# Side-chain changes in a minibinder against a Leptospira response regulator

A phenylalanine projecting from a helix marked the binding site on the target, a putative response regulator from Leptospira. Around it lay a hydrophobic surface bordered by aspartates and lysines.

Target sequence: MLHQLSKVYLIEDDAVTTFLIKTLMEKFSFASEILTYSNGAEALDALQKAIEFPELLFLDLNMPIMDGWQFLETIQNIPKFSKIPTYILTSSVDPSDKSKSVTYPNVVGYLTKPLSKKDLSTIQKPTE

Starting binder, 64 residues: SPKERAQARAARRLMRPPLQMFRITGKGSPPDYAGYLLHFDAEELDRTKRRFLERFGPTLAANQ

In silico complex, binder last:
């Protein structure tokens, strides 16, 4: 039995990708609440206004306005956000992107789109 | 937005049966929407298509 997360942020600029990932997460009961933001600036604004922080972030790298790297740099300097576990979820196959992601302590994984059932199962830990 | 509308049009073509075989790959190509749909059976695809049109119907219609 896999543990359902509470609140997650999905930070993705492709509205159809966002819809499909959210639908997939709902199918597998991944989280109780899935909040979506179309760029890093929207996600940051939401974090600054939040009373209850997300348990996990899914972060695309290529986004307009504030990209994933700019977002990571920004929250790294804000103590209350800097420890929120983050999965990078991107179409990028550039090995330097994966290598760079390791330099951010809160990045706990690097996933390539499309997100799969196996990816979700790996993130969810079995209930004991 | 024009970007969201283009994205919705591309995905709508993949929502028609049969859906399990279409992937778009390549440099500068549209996202691989078909990869997500492979997780759904026929009933789930019908339900997802209805929800897709509810979410993106106004966006698709705005081009008229």
């Amino acid at each position: 039995m896999l543990h359902q997360l509470s609140k997650v942020y999905l930070i993705e600029d492709d509205a159809v990708t966002t819809f499909l990932i959210k639908t997939l997460m709902e199918k597998f009961s991944f989280a109780s609440e899935i909040l979506t933001y179309s760029n890093g600036a929207e996600a940051l604004d939401a974090l600054q206004k939040a009373i209850e922080f997300p348990e996990l972030l899914f972060l695309d790298l290529n986004m307009p306005i504030m990209d994933g790297w700019q977002f990571l740099e920004t929250i790294q300097n804000i103590p209350k956000f800097s420890k929120i576990p983050t999965y990078i979820l991107t179409s990028s196959v550039d090995p330097s992107d994966k290598s760079k992601s390791v330099t951010y302590p809160n990045v706990v994984g690097y996933l390539t789109k499309p997100l799969s059932k196996k990816d979700l199962s790996t993130i969810q830990k079995p209930t004991e | 937005s024009p970007k969201e509308r283009a994205q919705a049009r591309a995905a709508r073509r993949l929502m028609r049966p049969p859906l399990q075989m279409f992937r778009i790959t390549g440099k500068g190509s549209p996202p691989d929407y078909a990869g997500y749909l492979l997780h759904f059976d026929a009933e789930e695809l019908d339900r997802t298509k209805r929800r897709f049109l509810e979410r993106f119907g106004p966006t698709l219609a705005a081009n008229q």

Initially, the binder's third helix covered that residue, target Phe19, while its second helix lay against target Leu20, Leu24 and the loop around Pro114. All structures and binding outcomes described here were predicted by computation, and none was measured.

## 1. Pro31 to Gly

Binder Pro31, in the second helix, grazed target Asp14 and Thr17. With glycine there, the variant was predicted to bind much more tightly, and the change was kept. Gly31 made no lasting contact, but binder Lys27 and Gly28 reached target Asp14, and binder Asp32 met target Lys113. Removing the rigid proline probably let the adjoining loop settle against the target.

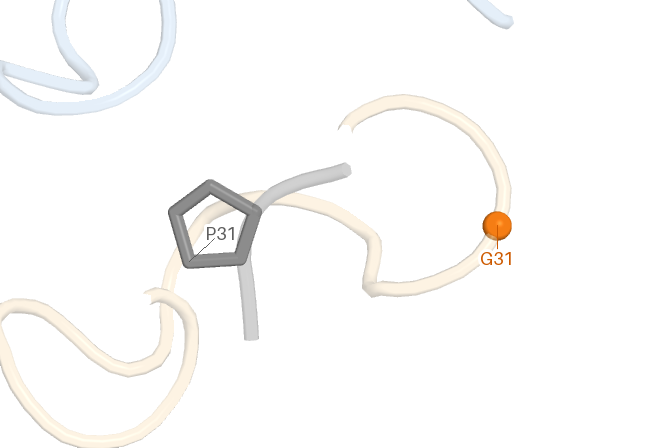
Pro31 to Gly, with the old binder overlaid on the new pose, the old residue gray and the new orange; target residues, otherwise blue, are too distant to appear. Dashes in these pictures mark polar contacts in a single prediction; only those that persist from model to model count as bonds in the text.

## 2. Phe22 to His

Binder Phe22, in the first helix, had no stable contact with the target. The predicted effect of histidine was positive, making this the best design so far. His22 also stayed off the target, and binder Gly28 lost its hydrogen bond to target Asp14, so the contacts did not explain the gain.

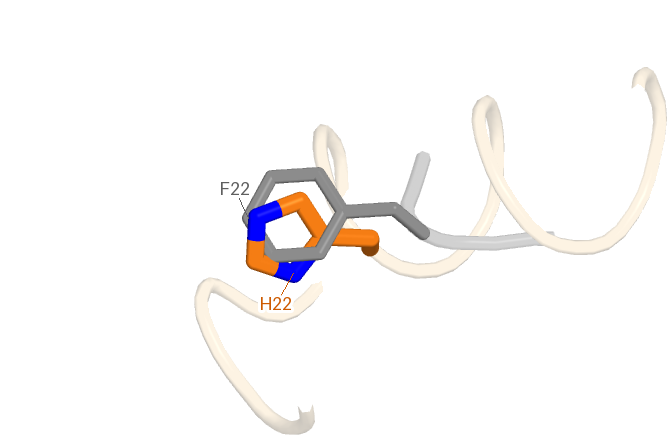
Phe22 to His, with no target residue near enough to draw.

## 3. His39 to Met

In the second helix, binder His39 touched target Leu24, Phe28, Ser116 and Lys117, with hydrogen bonds to target Lys27 and the Lys117 backbone. The methionine variant was predicted to bind more weakly and was set aside. Met39 retained only Leu24 and Ser116, and new first-helix contacts did not compensate. A flexible chain may have filled this space less well than a flat ring.

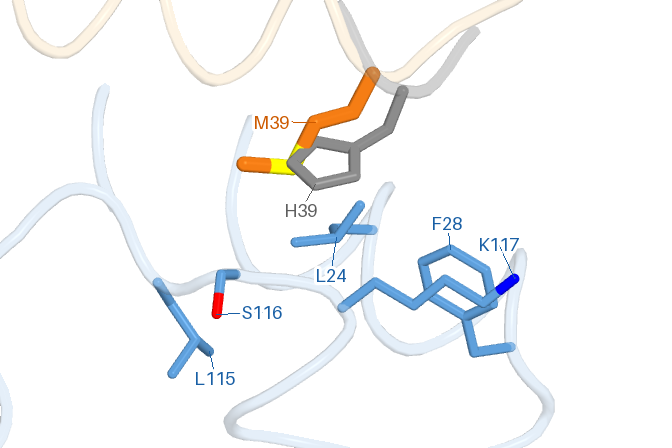
His39 to Met, beside target Leu24, Phe28, Ser116 and Lys117.

## 4. Thr25 to His

Binder Thr25, in the first helix, lay just within reach of target Asp14. Histidine had a strongly negative predicted effect and was not kept. It only brushed target Asp14 and Ala15, leaving the size of the loss unexplained.

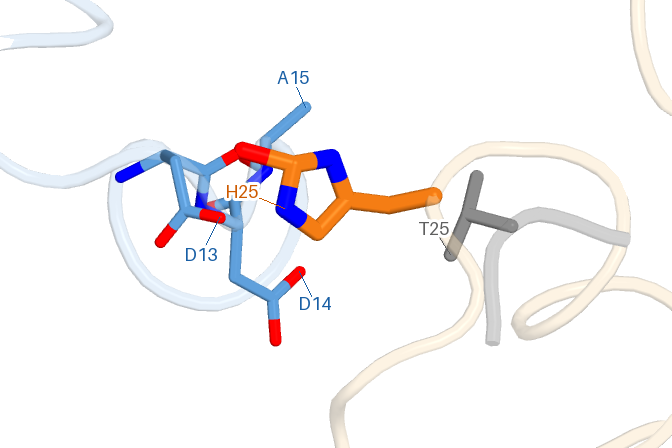
Thr25 to His, near target Asp13, Asp14 and Ala15.

## 5. Tyr36 to Val

From the second helix, binder Tyr36 bridged target Leu20, Ile21, Pro114 and Leu115 and hydrogen-bonded to the Leu115 backbone. Weaker binding was predicted with valine, so tyrosine stayed. Val36 touched only target Leu20 and Leu24. It was apparently too short to reach the target loop, and it had no hydroxyl for the hydrogen bond.

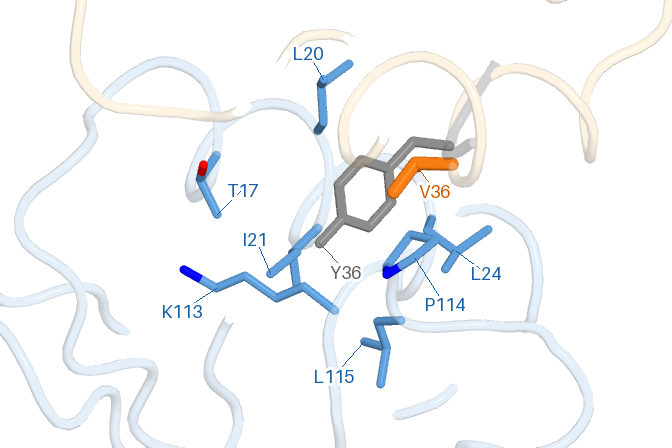
Tyr36 to Val, among target Leu20, Ile21, Leu24, Pro114 and Leu115.

## 6. Phe56 to Leu

Binder Phe56, in the third helix, rested against target Ala15 and Phe19. The leucine variant was predicted to bind far more weakly and was dropped. It could not be placed reliably on the target, so its contacts were unknown. Leucine is hydrophobic too, which suggested that a broad aromatic face mattered beside Phe19.

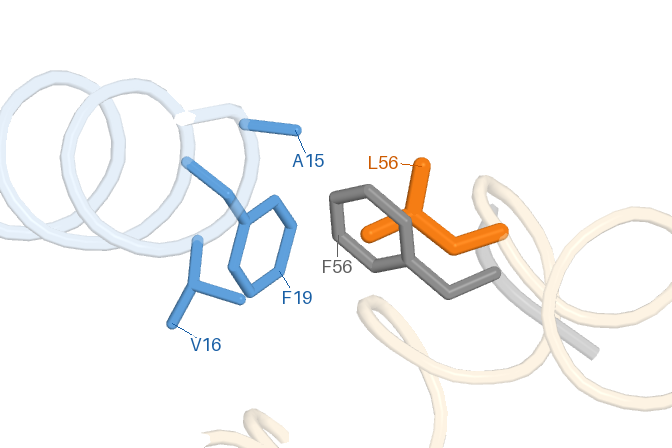
Phe56 to Leu, with target Ala15, Val16 and Phe19.

## 7. Phe40 to His

Binder Phe40, in the loop after the second helix, covered target Thr23, Leu24 and Lys27. The predicted effect of histidine was strongly negative, and phenylalanine remained. No dependable bound arrangement emerged, but a smaller, more polar ring plausibly made a poor cover for the nonpolar parts of these residues.

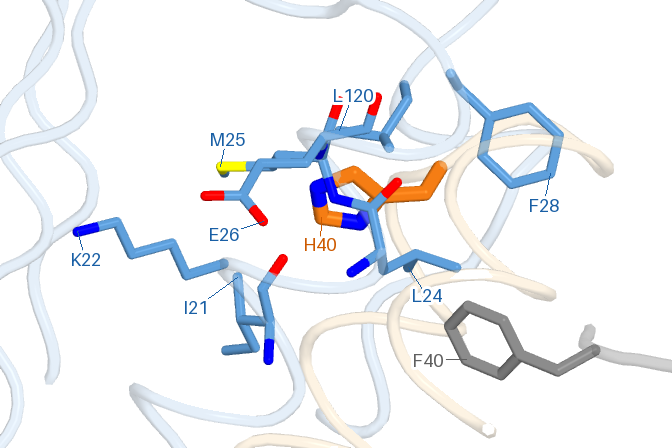
Phe40 to His, overlaid on the earlier pose, with target Ile21, Leu24, Met25 and Phe28.

## 8. His22 to Phe, Arg55 to Glu and Pro58 to Glu

Binder His22 and Pro58 had no persistent target contacts, while Arg55, in the third helix, skimmed target Ala15. Together the changes left predicted binding about the same and were not adopted. Phe22 now lay against target Val16 and Leu20, and Glu55 grazed target Phe19. Each change may have been neutral, or their effects may have cancelled.

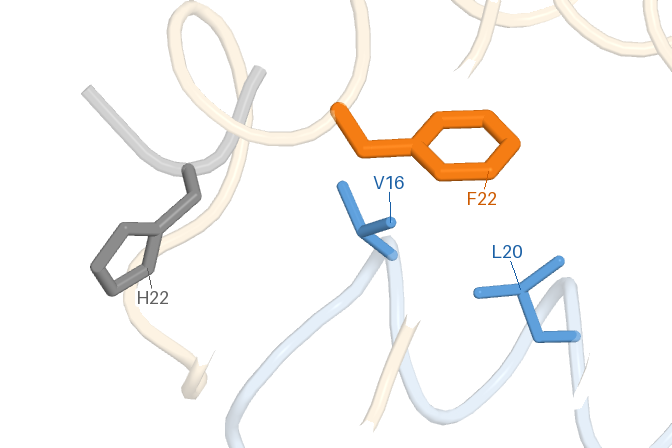
His22 to Phe, with the old binder overlaid on the new pose, near target Val16 and Leu20.

## 9. Arg50 to Ala

Binder Arg50, in the third helix, did not consistently touch the target. With alanine, much weaker binding was predicted, and the change was discarded. Ala50 also lacked a partner and the first helix even gained contacts, so the interface offered no explanation. Arginine may have supported the binder's own fold.

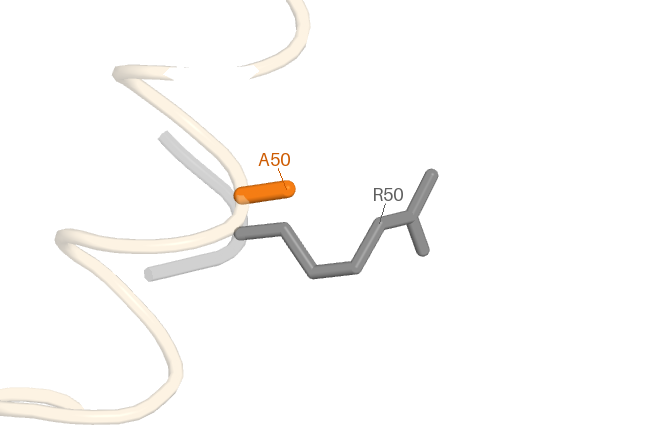
Arg50 to Ala, with no target residue in drawing range.

## 10. Met21 to Arg, Phe40 to Arg and Phe56 to Gly

Binder Met21, in the first helix, touched target Val16, while binder Phe40 and Phe56 covered the patches around target Leu24 and Phe19. The combined predicted effect was strongly negative, and none of the changes was kept. The complex could not be modelled with confidence. Losing three hydrophobic contacts was the likely cause, although their shares could not be separated.

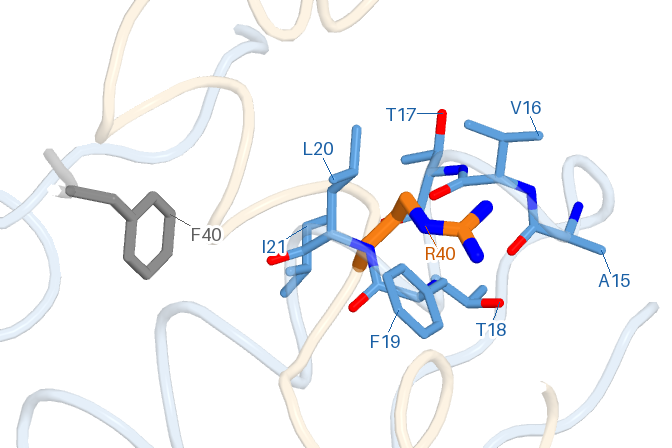
Phe40 to Arg, overlaid on the earlier pose, with target Ala15 through Ile21.

## 11. Lys27 to Asn

Binder Lys27, in the loop after the first helix, lay against target Asp13 and Asp14. The asparagine variant was predicted to bind much more weakly, so lysine stayed. Asn27 hydrogen-bonded to Asp13 and still touched Asp14, suggesting that the missing ingredient was a positive charge beside this acidic pair.

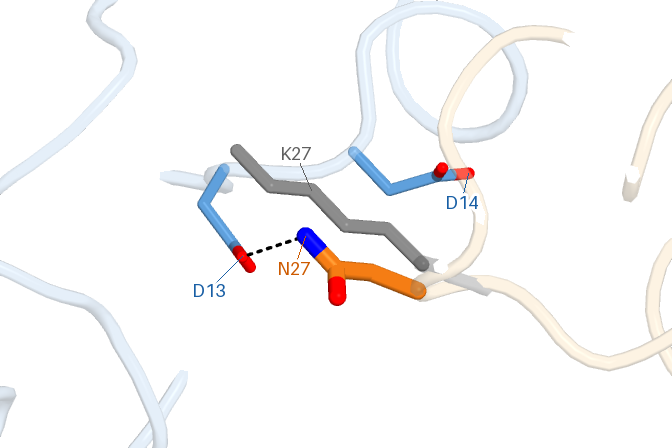
Lys27 to Asn, beside target Asp13 and Asp14.

## 12. Gly28 to Asn

In the same loop, binder Gly28 lightly touched target Asp14 and Thr17. Asparagine had a large negative predicted effect and was rejected. Asn28 held no stable contact, and binder His39 and Glu44 lost interactions with target Lys27. Glycine permits unusual backbone angles, so replacing it may have reshaped the loop and shifted the binder.

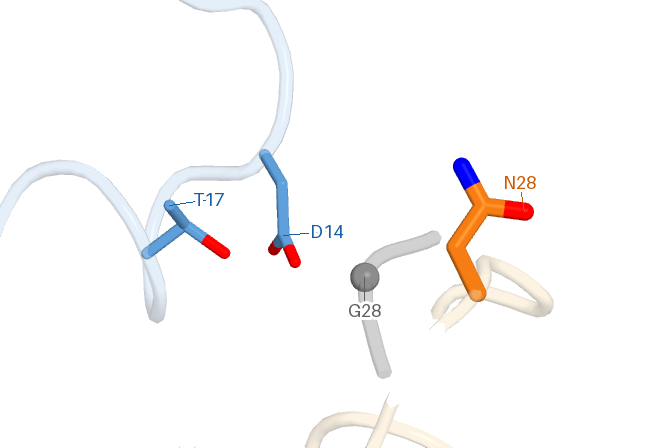
Gly28 to Asn, near target Asp14 and Thr17.

## 13. Pro18 to Ile, Gly35 to Ala and Lys49 to Arg

Binder Pro18, in the first helix, touched target Val16; binder Gly35, in the second, grazed target Pro114; and binder Lys49, in the third, had no regular partner. This variant was predicted to bind more tightly and became the best design so far.

Ile18 reached target Leu20 as well as Val16, Ala35 settled against Pro114, and Arg49 stayed clear. Binder Lys27 gained a hydrogen bond to the target Asp13 backbone, while binder Asp32 lost one to target Ser91. Fuller nonpolar packing and steadier helices could both have helped, but no single change could be credited.

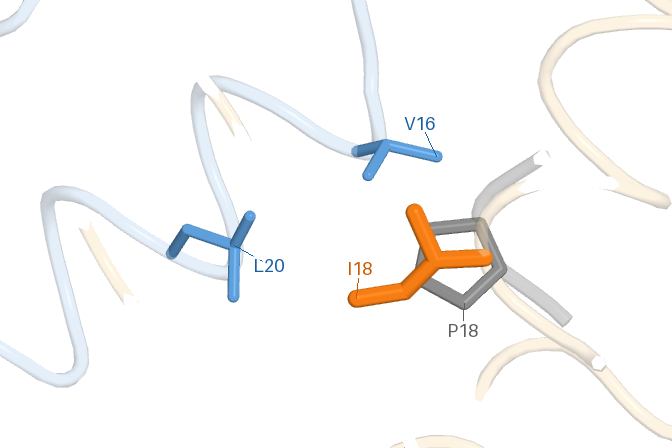
Pro18 to Ile, with target Val16 and Leu20.

## 14. Ile18 to Tyr

Binder Ile18 sat against target Val16 and Leu20. The predicted effect of tyrosine was negative, and isoleucine was retained. Tyr18 touched the same pair, but binder Lys27, Asp32 and Glu44 each lost an interaction. The larger ring may have nudged the binder out of position.

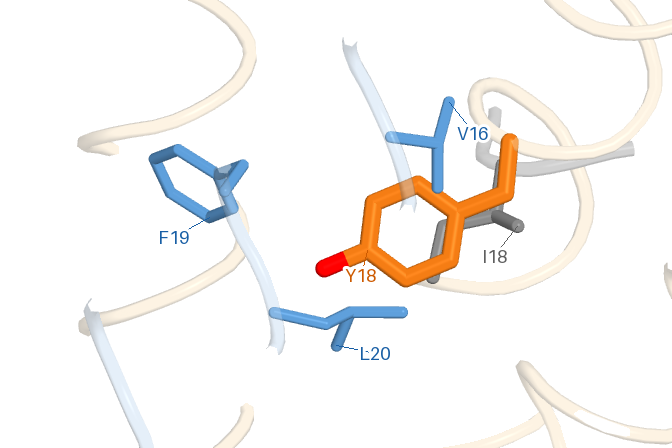
Ile18 to Tyr, beside target Val16, Phe19 and Leu20.

## 15. Phe56 to Trp

Binder Phe56 still contacted target Ala15 and Phe19. Tryptophan left predicted binding essentially unchanged and was not carried forward. Trp56 kept both partners. Set against the leucine variant, this suggested that the position needed an aromatic ring and had room for a larger one.

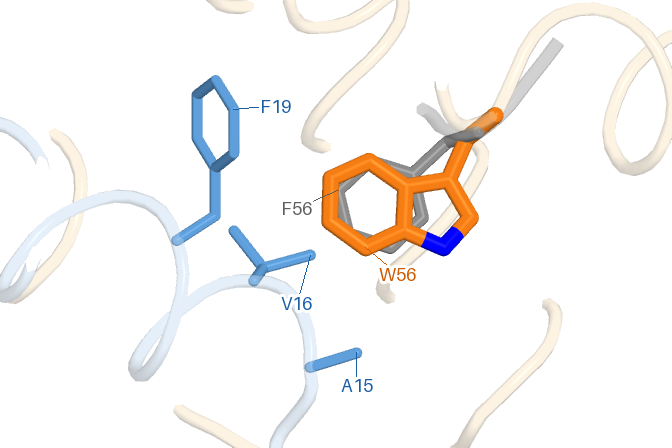
Phe56 to Trp, with target Ala15, Val16 and Phe19.

## 16. Tyr33 to Ser

Binder Tyr33, in the second helix, hydrogen-bonded to target Asp14 and leaned on target Val16 and Leu20. The serine variant was predicted to bind about as tightly, and the best design so far stood. Ser33 lost the hydrogen bond and most of the packing, but binder His22 and Phe56 now reached Val16, perhaps making up the difference.

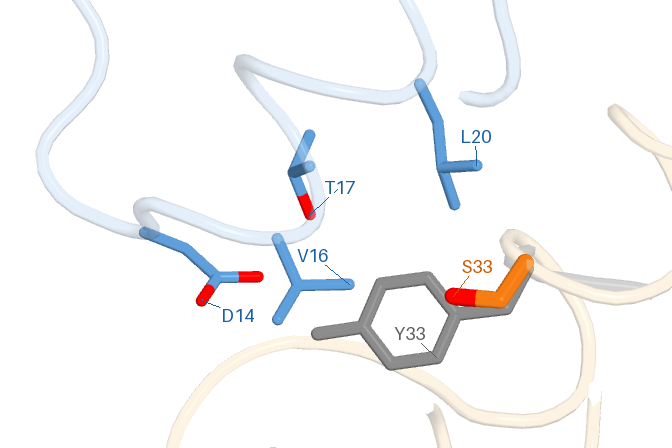
Tyr33 to Ser, near target Asp14, Val16, Thr17 and Leu20.

## 17. His39 to Phe

At this stage, binder His39 touched target Leu24 and Lys117 and hydrogen-bonded to the latter's backbone. Phenylalanine had a neutral predicted effect, and histidine stayed. Phe39 contacted target Leu24, Ser116 and Lys117 without that bond. Since methionine had fared worse, ring shape probably mattered more than hydrogen bonding.

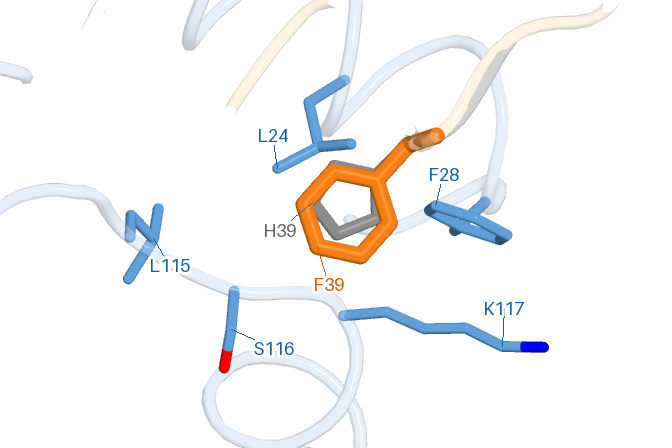
His39 to Phe, among target Leu24, Phe28, Ser116 and Lys117.

## The final design and the target's preferences

Variant 13 was the best overall, carrying Pro18 to Ile, Phe22 to His, Pro31 to Gly, Gly35 to Ala and Lys49 to Arg. Its interface was modelled with confidence, and it was predicted to bind far more tightly than the starting binder.

Final sequence: SPKERAQARAARRLMRPILQMHRITGKGSPGDYAAYLLHFDAEELDRTRRRFLERFGPTLAANQ

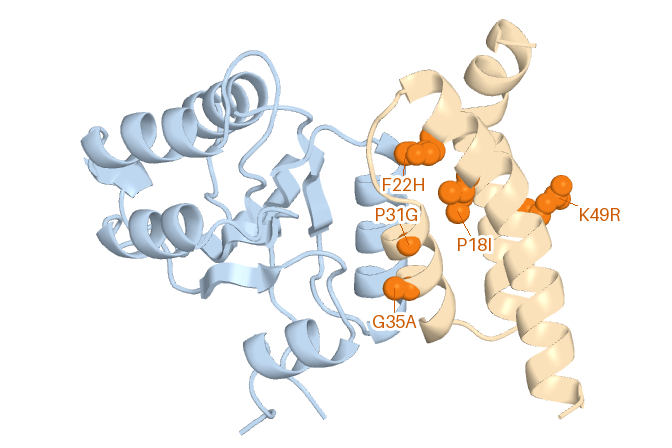
The final complex, with the target pale blue, the binder pale orange and side chains differing from the start as orange spheres.

The predictions favored binder rings along the target's hydrophobic surface: Phe or Trp at position 56 against target Phe19, Phe40 and either His or Phe at 39 around target Leu24, and Tyr36 reaching the target Leu115 backbone. They also favored a positive binder Lys27 beside target Asp13 and Asp14, with glycines nearby at 28 and 31. Modest nonpolar side chains at binder positions 18 and 35 were favored as part of a combined change, whereas Tyr33 was replaceable.

The predictions argued against nonaromatic replacements at binder positions 36, 39 and 56, a polar residue at 40, loss of the charge at 27, and added bulk at 25 and 28 or beyond isoleucine at 18. They also favored keeping binder His22 and Arg50, although neither steadily touched the target in the final design.